Fitting a nanobody to an arginine-rich helical surface

A helical surface that mixes arginines with leucines and isoleucine poses a double problem: its charges need polar partners, while its hydrocarbon needs cover from water. The target here, a polymerase nucleotidyl transferase domain-containing protein from Alphaproteobacteria, presented such a site. All structures and binding effects described here were inferred by computation, not observed.

Target sequence: MAETATSDLLEKVLDTLRRSQSDLRREGIVHAAVFGSVARRQERPDSDIDLLVDVDQQASTIDLLDIIRLERLLSRELGRPVELTVRDRLKPAFRAGVEREAVRAY

Starting nanobody: QVQLQESGGGLVQPGGSLRLSCAASGSISSSNDMGWYRQAPGKQREPVAISLSDGSTYYAEPVKGRFTISRDNAQNKVYLQMNSLKPEDTAVYYCWLDLGRLFDESWGQGTQVTVSS

Predicted structure:
Amino acid sequence: MAETATSDLLEKVLDTLRRSQSDLRREGIVHAAVFGSVARRQERPDSDIDLLVDVDQQASTIDLLDIIRLERLLSRELGRPVELTVRDRLKPAFRAGVEREAVRAY
Amino acid sequence: QVQLQESGGGLVQPGGSLRLSCAASGSISSSNDMGWYRQAPGKQREPVAISLSDGSTYYAEPVKGRFTISRDNAQNKVYLQMNSLKPEDTAVYYCWLDLGRLFDESWGQGTQVTVSS
């Protein structure tokens, strides 16, 4: 409807992640947070949603196709492209900046 | 609501080929993503190939160049052509369908593929 109006995208994303926590944990995603322009509340109408996730190292190695599948599922739910970034795969220098701005869903 | 039925599995020698087929019952549209996963004994289920609704395809690294996913939206089917099969491809292969809602997915019962001399 008027999803592009003045709605609070950050809160929508956080709510979606929290509602989906059990399913996401079953996929091996033990923590999830929002970073980037959405976390700063500076997103443009065409901005992607950037998510920072921690994965369960004991359960399995999450594969690129798993990431693509999860991005597609979340993108359809949220109505715009979602990009999943695994915390441990970030370079240490870049990680500090992302972590400083990240807003945790769980 | 949507039920998936795999077929085409079997026993094949290394270097052989198989074509897996997955038929969907119920309402499926060109807007659904589909794909194949597999699970070998004692291992976790892993993705094999995904066919997105926009026509894009993606393959797991161990199968690139050997497997080809295709779909027939008019018949509600997805296929996996498996060439140059190796013993490490031995697994139960599952068809997967995204139903359009978050974590609203359908999975088939699986078809056994065994690659052995």

Numbering is sequential along each chain. Every mutation was made in the nanobody, on the best design so far, called the template.

Trial 1 combined S31L in CDR1 with D98I in CDR3. S31 grazed target R76, and D98 formed a salt bridge with it. Per the model, the pair probably enhanced recognition, and it became the template. L31 made no lasting contact, but I98 rested against target R72, L73 and R76. Covering leucine and the arginines' hydrocarbon stems may have repaid the lost salt bridge.

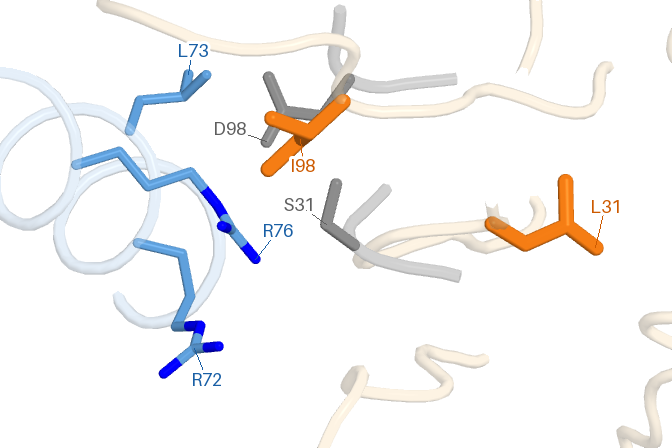
D98I and S31L near target R72, L73 and R76, with old side chains gray, new ones orange and target residues blue. Dashes in these pictures mark polar contacts in a single prediction; the description keeps to bonds found in a majority of the models.

Trial 2 paired I50Y in CDR2 with F103I. I50 touched target L65 and I68; F103 touched D23, L24, E27, L70 and L73. In simulations, the variant was predicted to bind far less favorably than the template. No reliable complex emerged, so crowding by tyrosine is only a conjecture.

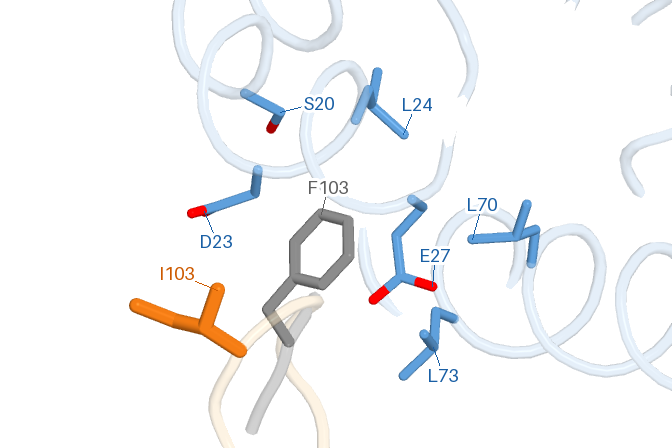
F103I beside target S20, D23, L24, E27, L70 and L73.

Trial 3 made D33V and I50L. D33 formed salt bridges with target R72 and R76, while I50 covered L65 and I68. Predicted affinity sank far below the template's. The binding mode was uncertain, but valine cannot pair with arginine's charge, a plausible cause.

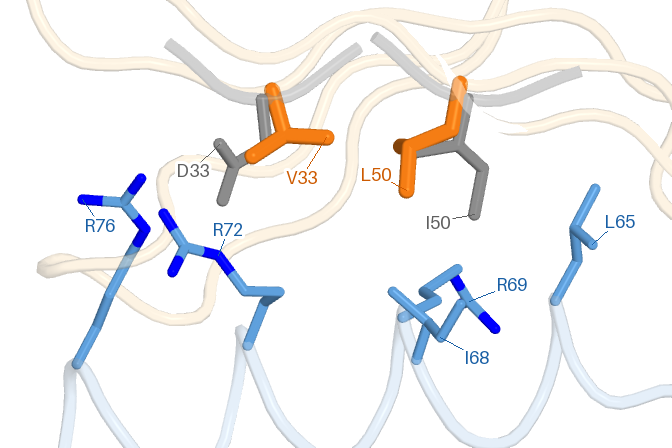
I50L and D33V, superimposed on the template's pose, with target L65, I68, R69, R72 and R76.

Trial 4 tested L31S and Y58V. L31 lacked a persistent contact, and Y58 lay against target L65 and I68. The variant's modelled binding underperformed the template's. The S31 backbone hydrogen-bonded to target R76, and V58 kept tyrosine's partners, though perhaps covering them less fully.

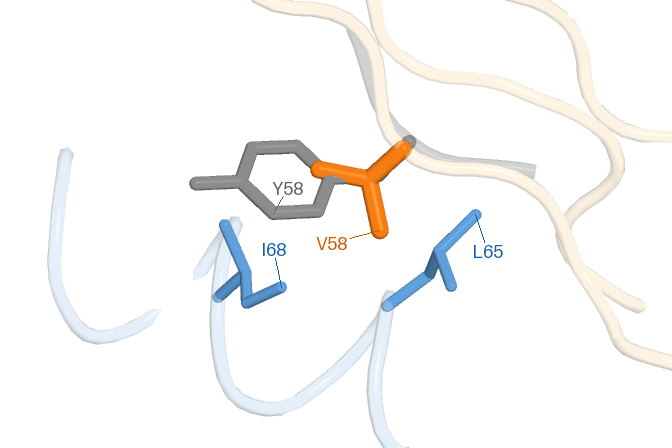
Y58V beside target L65 and I68.

Trial 5 introduced I98V and R101E. I98 contacted target R72, L73 and R76; R101 brushed L73 and E77. With both in place, predicted binding was weaker. V98 reached only L73, E101 grazed E77, and binder F103 lost target E27. Shorter reach or repulsion between glutamates could be responsible.

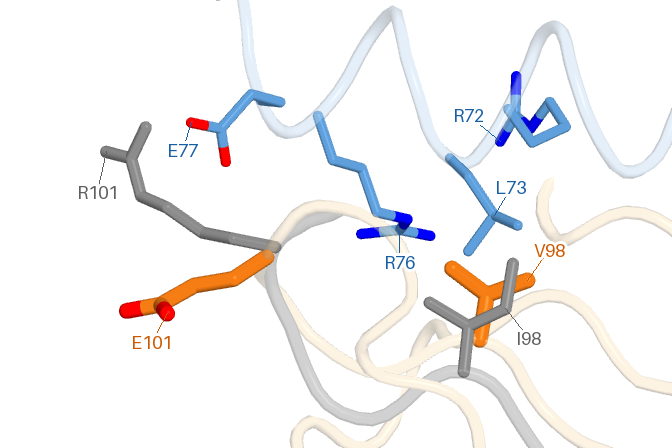
I98V and R101E with target R72, L73, R76 and E77.

Trial 6 joined Y58V, at the contact with target L65 and I68, to I98N, at the contact with R72, L73 and R76. Computed affinity decreased sharply, and no dependable pose was found. Since V58 had allowed one before, suspicion fell on polar asparagine in a nonpolar contact.

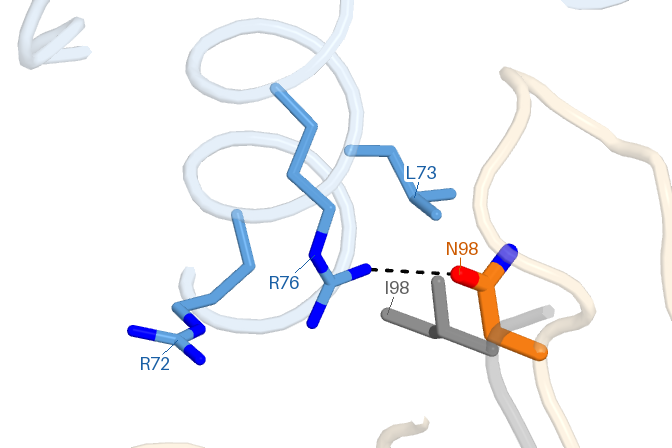
I98N near target R72, L73 and R76.

Trial 7 combined I50L and L102I. I50 touched target L65 and I68; L102 touched L73, L74 and E77, its backbone hydrogen-bonding to E77. Per the model, the pair probably impaired recognition. L50 retained its partners and the L31 backbone bonded to target R76, but I102 lost L73 and the hydrogen bond, and binder E105 also left L73. Altered branching may have unsettled CDR3.

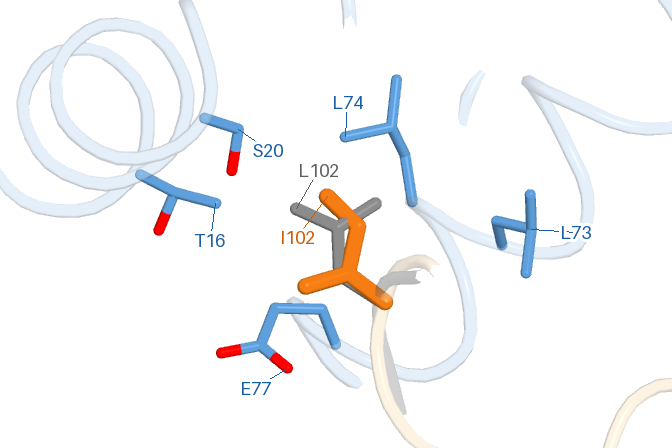
L102I with target T16, S20, L73, L74 and E77.

Trial 8 made D33E and L102M, changing the salt-bridge partner of target R72 and R76 and the leucine against L73, L74 and E77. In simulations, the variant was predicted to bind less favorably than the template. E33 kept both bridges, while M102 lost only L73. That loss, or the cost of ordering more flexible side chains, may explain the decline.

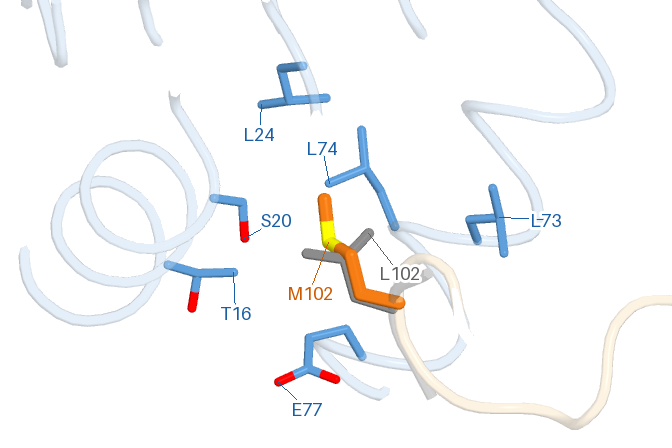
L102M with target T16, S20, L24, L73, L74 and E77.

Trial 9 paired Y58V with E105D. Y58 covered target L65 and I68; E105 formed a salt bridge with R69 and touched L73. Predicted affinity fell below the template's. Both replacements kept these partners, and the L31 backbone bonded to target R76, so the contacts left the decline unexplained.

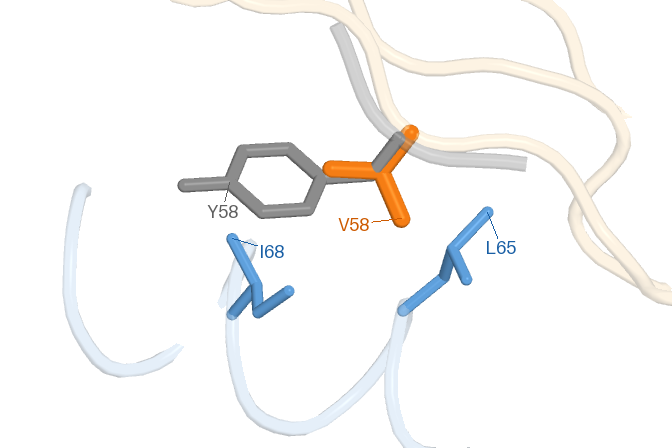
Y58V against target L65 and I68.

Trial 10 tested F103G and D104G. F103 lay against target D23, L24, E27, L70 and L73, whereas D104 had no stable partner. The variant's modelled binding outperformed the template's, and it became the new template. G103 made no lasting contact, G104 grazed L73, and binder L102 lost its hold on the target. However, binder R101 now met target R76, and W107 met R69. Flexible glycines perhaps let CDR3 settle differently, which would help explain why deleting a well-connected ring could pay.

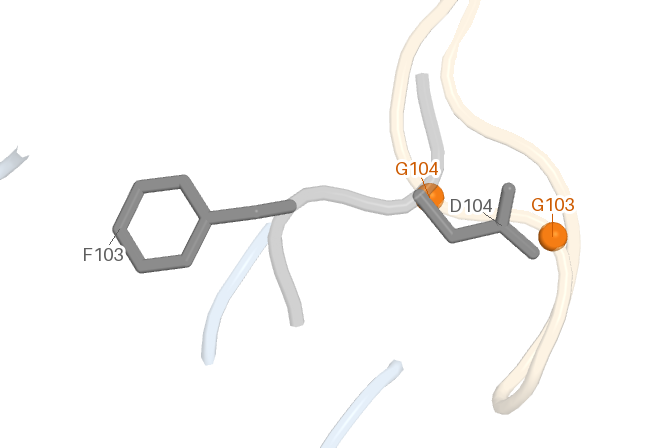
F103G and D104G, with the old binder superimposed on the new pose and no target residue near enough to draw.

Trial 11 introduced L52K and Y58L. L52 touched target I68 and R72, and Y58 touched L65 and I68. With both in place, predicted binding was much weaker. No trustworthy pose resulted; lysine may have been repelled by R72, and position 58 had lost its ring.

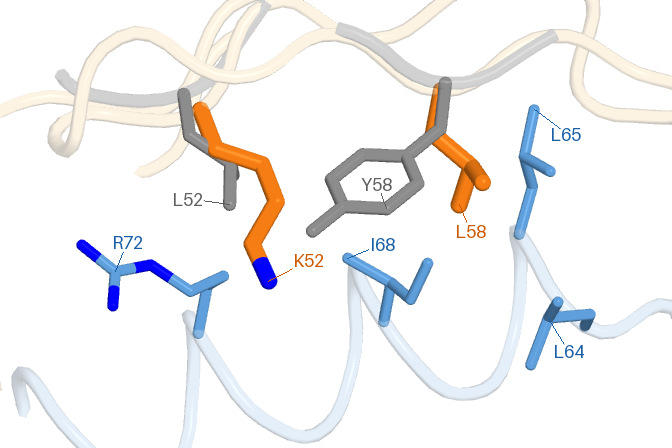
Y58L and L52K, superimposed on the template's pose, with target L64, L65, I68 and R72.

Trial 12 made L52M and I98D. L52 contacted target I68 and R72; I98 contacted R72, L73 and R76. Computed affinity decreased greatly, leaving the pose unresolved. Aspartate presumably gave up nonpolar cover, but the starting design had accommodated it, so methionine or the altered loop may also have mattered.

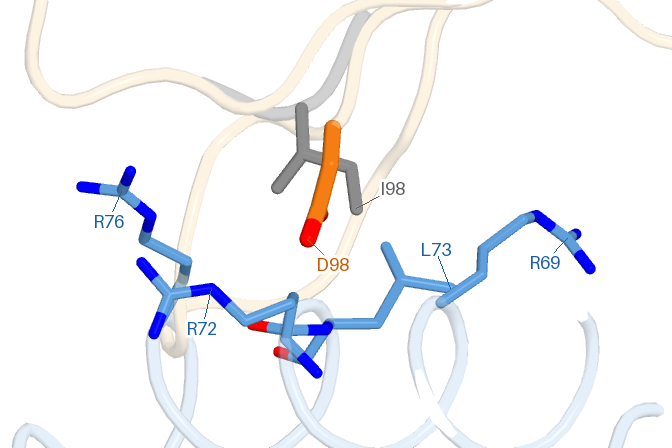
I98D, superimposed on the template's pose, with target R69, R72, L73 and R76.

Trial 13 combined D33S and I98Y, replacing two residues that engaged target R72 and R76, by charge and by packing respectively. Per the model, recognition was probably severely impaired. Without a credible complex, neither lost charge nor excess bulk could be singled out.

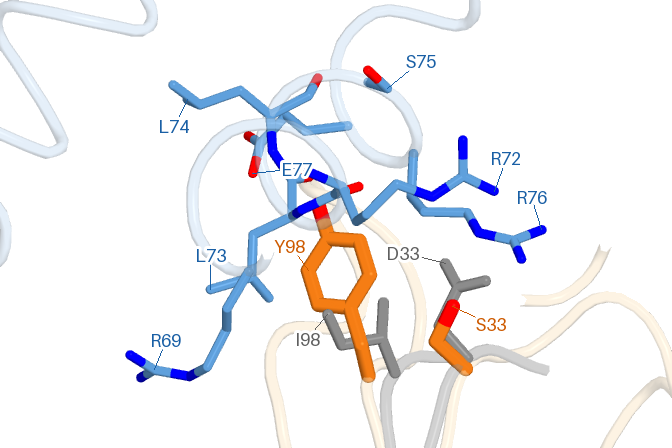
I98Y and D33S, superimposed on the template's pose, with target R69 and R72 through E77.

Trial 14 made D33Y, Y58F and G100I. D33 bridged target R72 and R76, Y58 covered L65 and I68, and G100 brushed R76. In simulations, the variant was predicted to bind far less favorably, in no well-defined orientation. Removing the acid was again a possible cause, as was stiffening the loop at position 100.

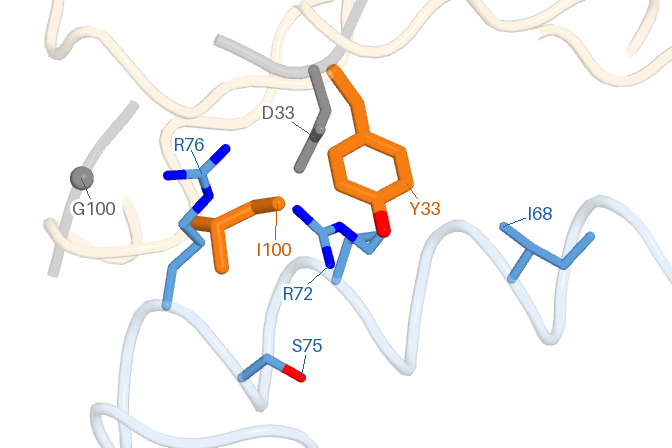
D33Y and G100I, superimposed on the template's pose, with target I68, R72, S75 and R76.

Trial 15 paired I50V with L52F. I50 now touched target L65, I68 and R69, and L52 touched I68 and R72. Predicted affinity dropped far below the template's, with no convincing pose. Both replacements were hydrophobic, suggesting that shape mattered too.

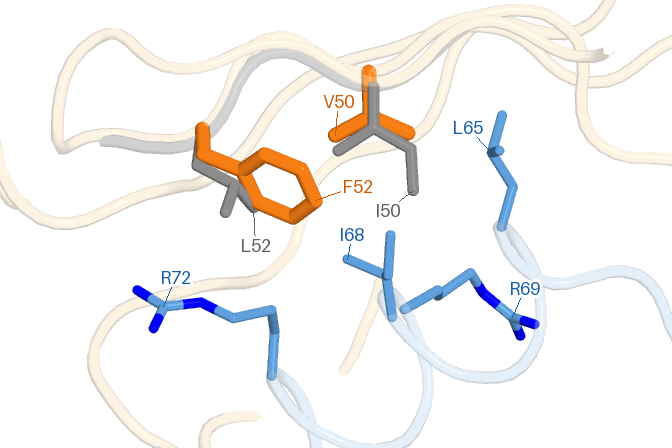
L52F and I50V, superimposed on the template's pose, with target L65, I68, R69 and R72.

Trial 16 tested Y58F, R101P and L102P. Y58 covered target L65 and I68, R101 lay against R76 and E77, and L102 had no persistent contact. The variant's modelled binding outperformed the template's, and it was kept. F58 retained both partners, suggesting that the hydroxyl was dispensable. P101 merely grazed R76, and P102 grazed R76 and E77. The prolines may have helped preorganize CDR3, although no mutation could be credited alone.

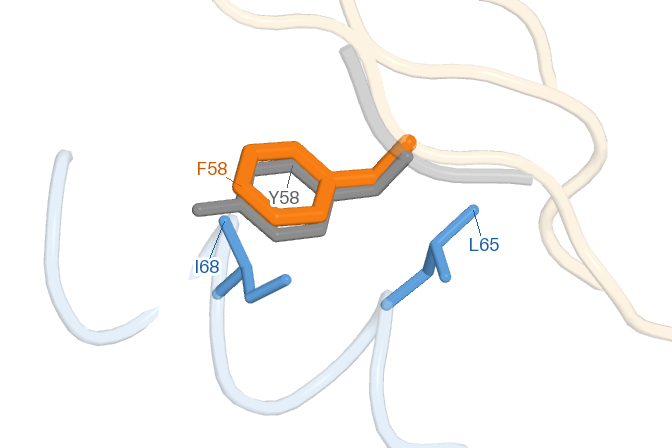
Y58F beside target L65 and I68.

This variant was the best overall, carrying S31L, Y58F, D98I, R101P, L102P, F103G and D104G. It had a confidently modelled interface and was predicted to bind far better than the starting nanobody.

Final sequence: QVQLQESGGGLVQPGGSLRLSCAASGSISSLNDMGWYRQAPGKQREPVAISLSDGSTFYAEPVKGRFTISRDNAQNKVYLQMNSLKPEDTAVYYCWLILGPPGGESWGQGTQVTVSS

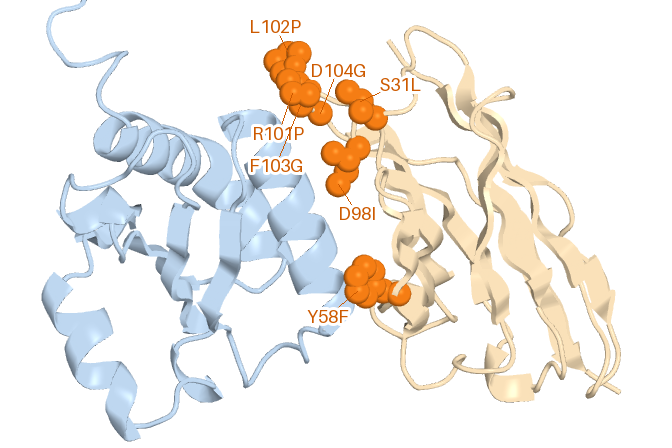
The whole final complex, with the target pale blue, the binder pale orange and side chains changed from the start as orange spheres.

For this target, the predictions favor acids beside its arginines and well-fitted hydrocarbon around them. Binder D33 paired with target R72 and R76, and E105 with R69. Isoleucine at binder position 98 covered L73 and all three arginines. Binder I50 and an aromatic ring at 58 covered target L65 and I68, with L52 against R72. The framework also contributed: Y37 hydrogen-bonded to target D66 and R69, P47 lay against D63, L65 and D66, and R45 paired with E27. Binder W96 and W107 both rested on target R69.

At binder positions 101 to 104, the predictions favor prolines followed by glycines over large contacting side chains. They discourage removing the charge at 33, placing polar, smaller or bulkier residues at 98, losing the ring at 58, and reshaping 50 or 52. Because mutations were always tested in groups, each preference remains an inference.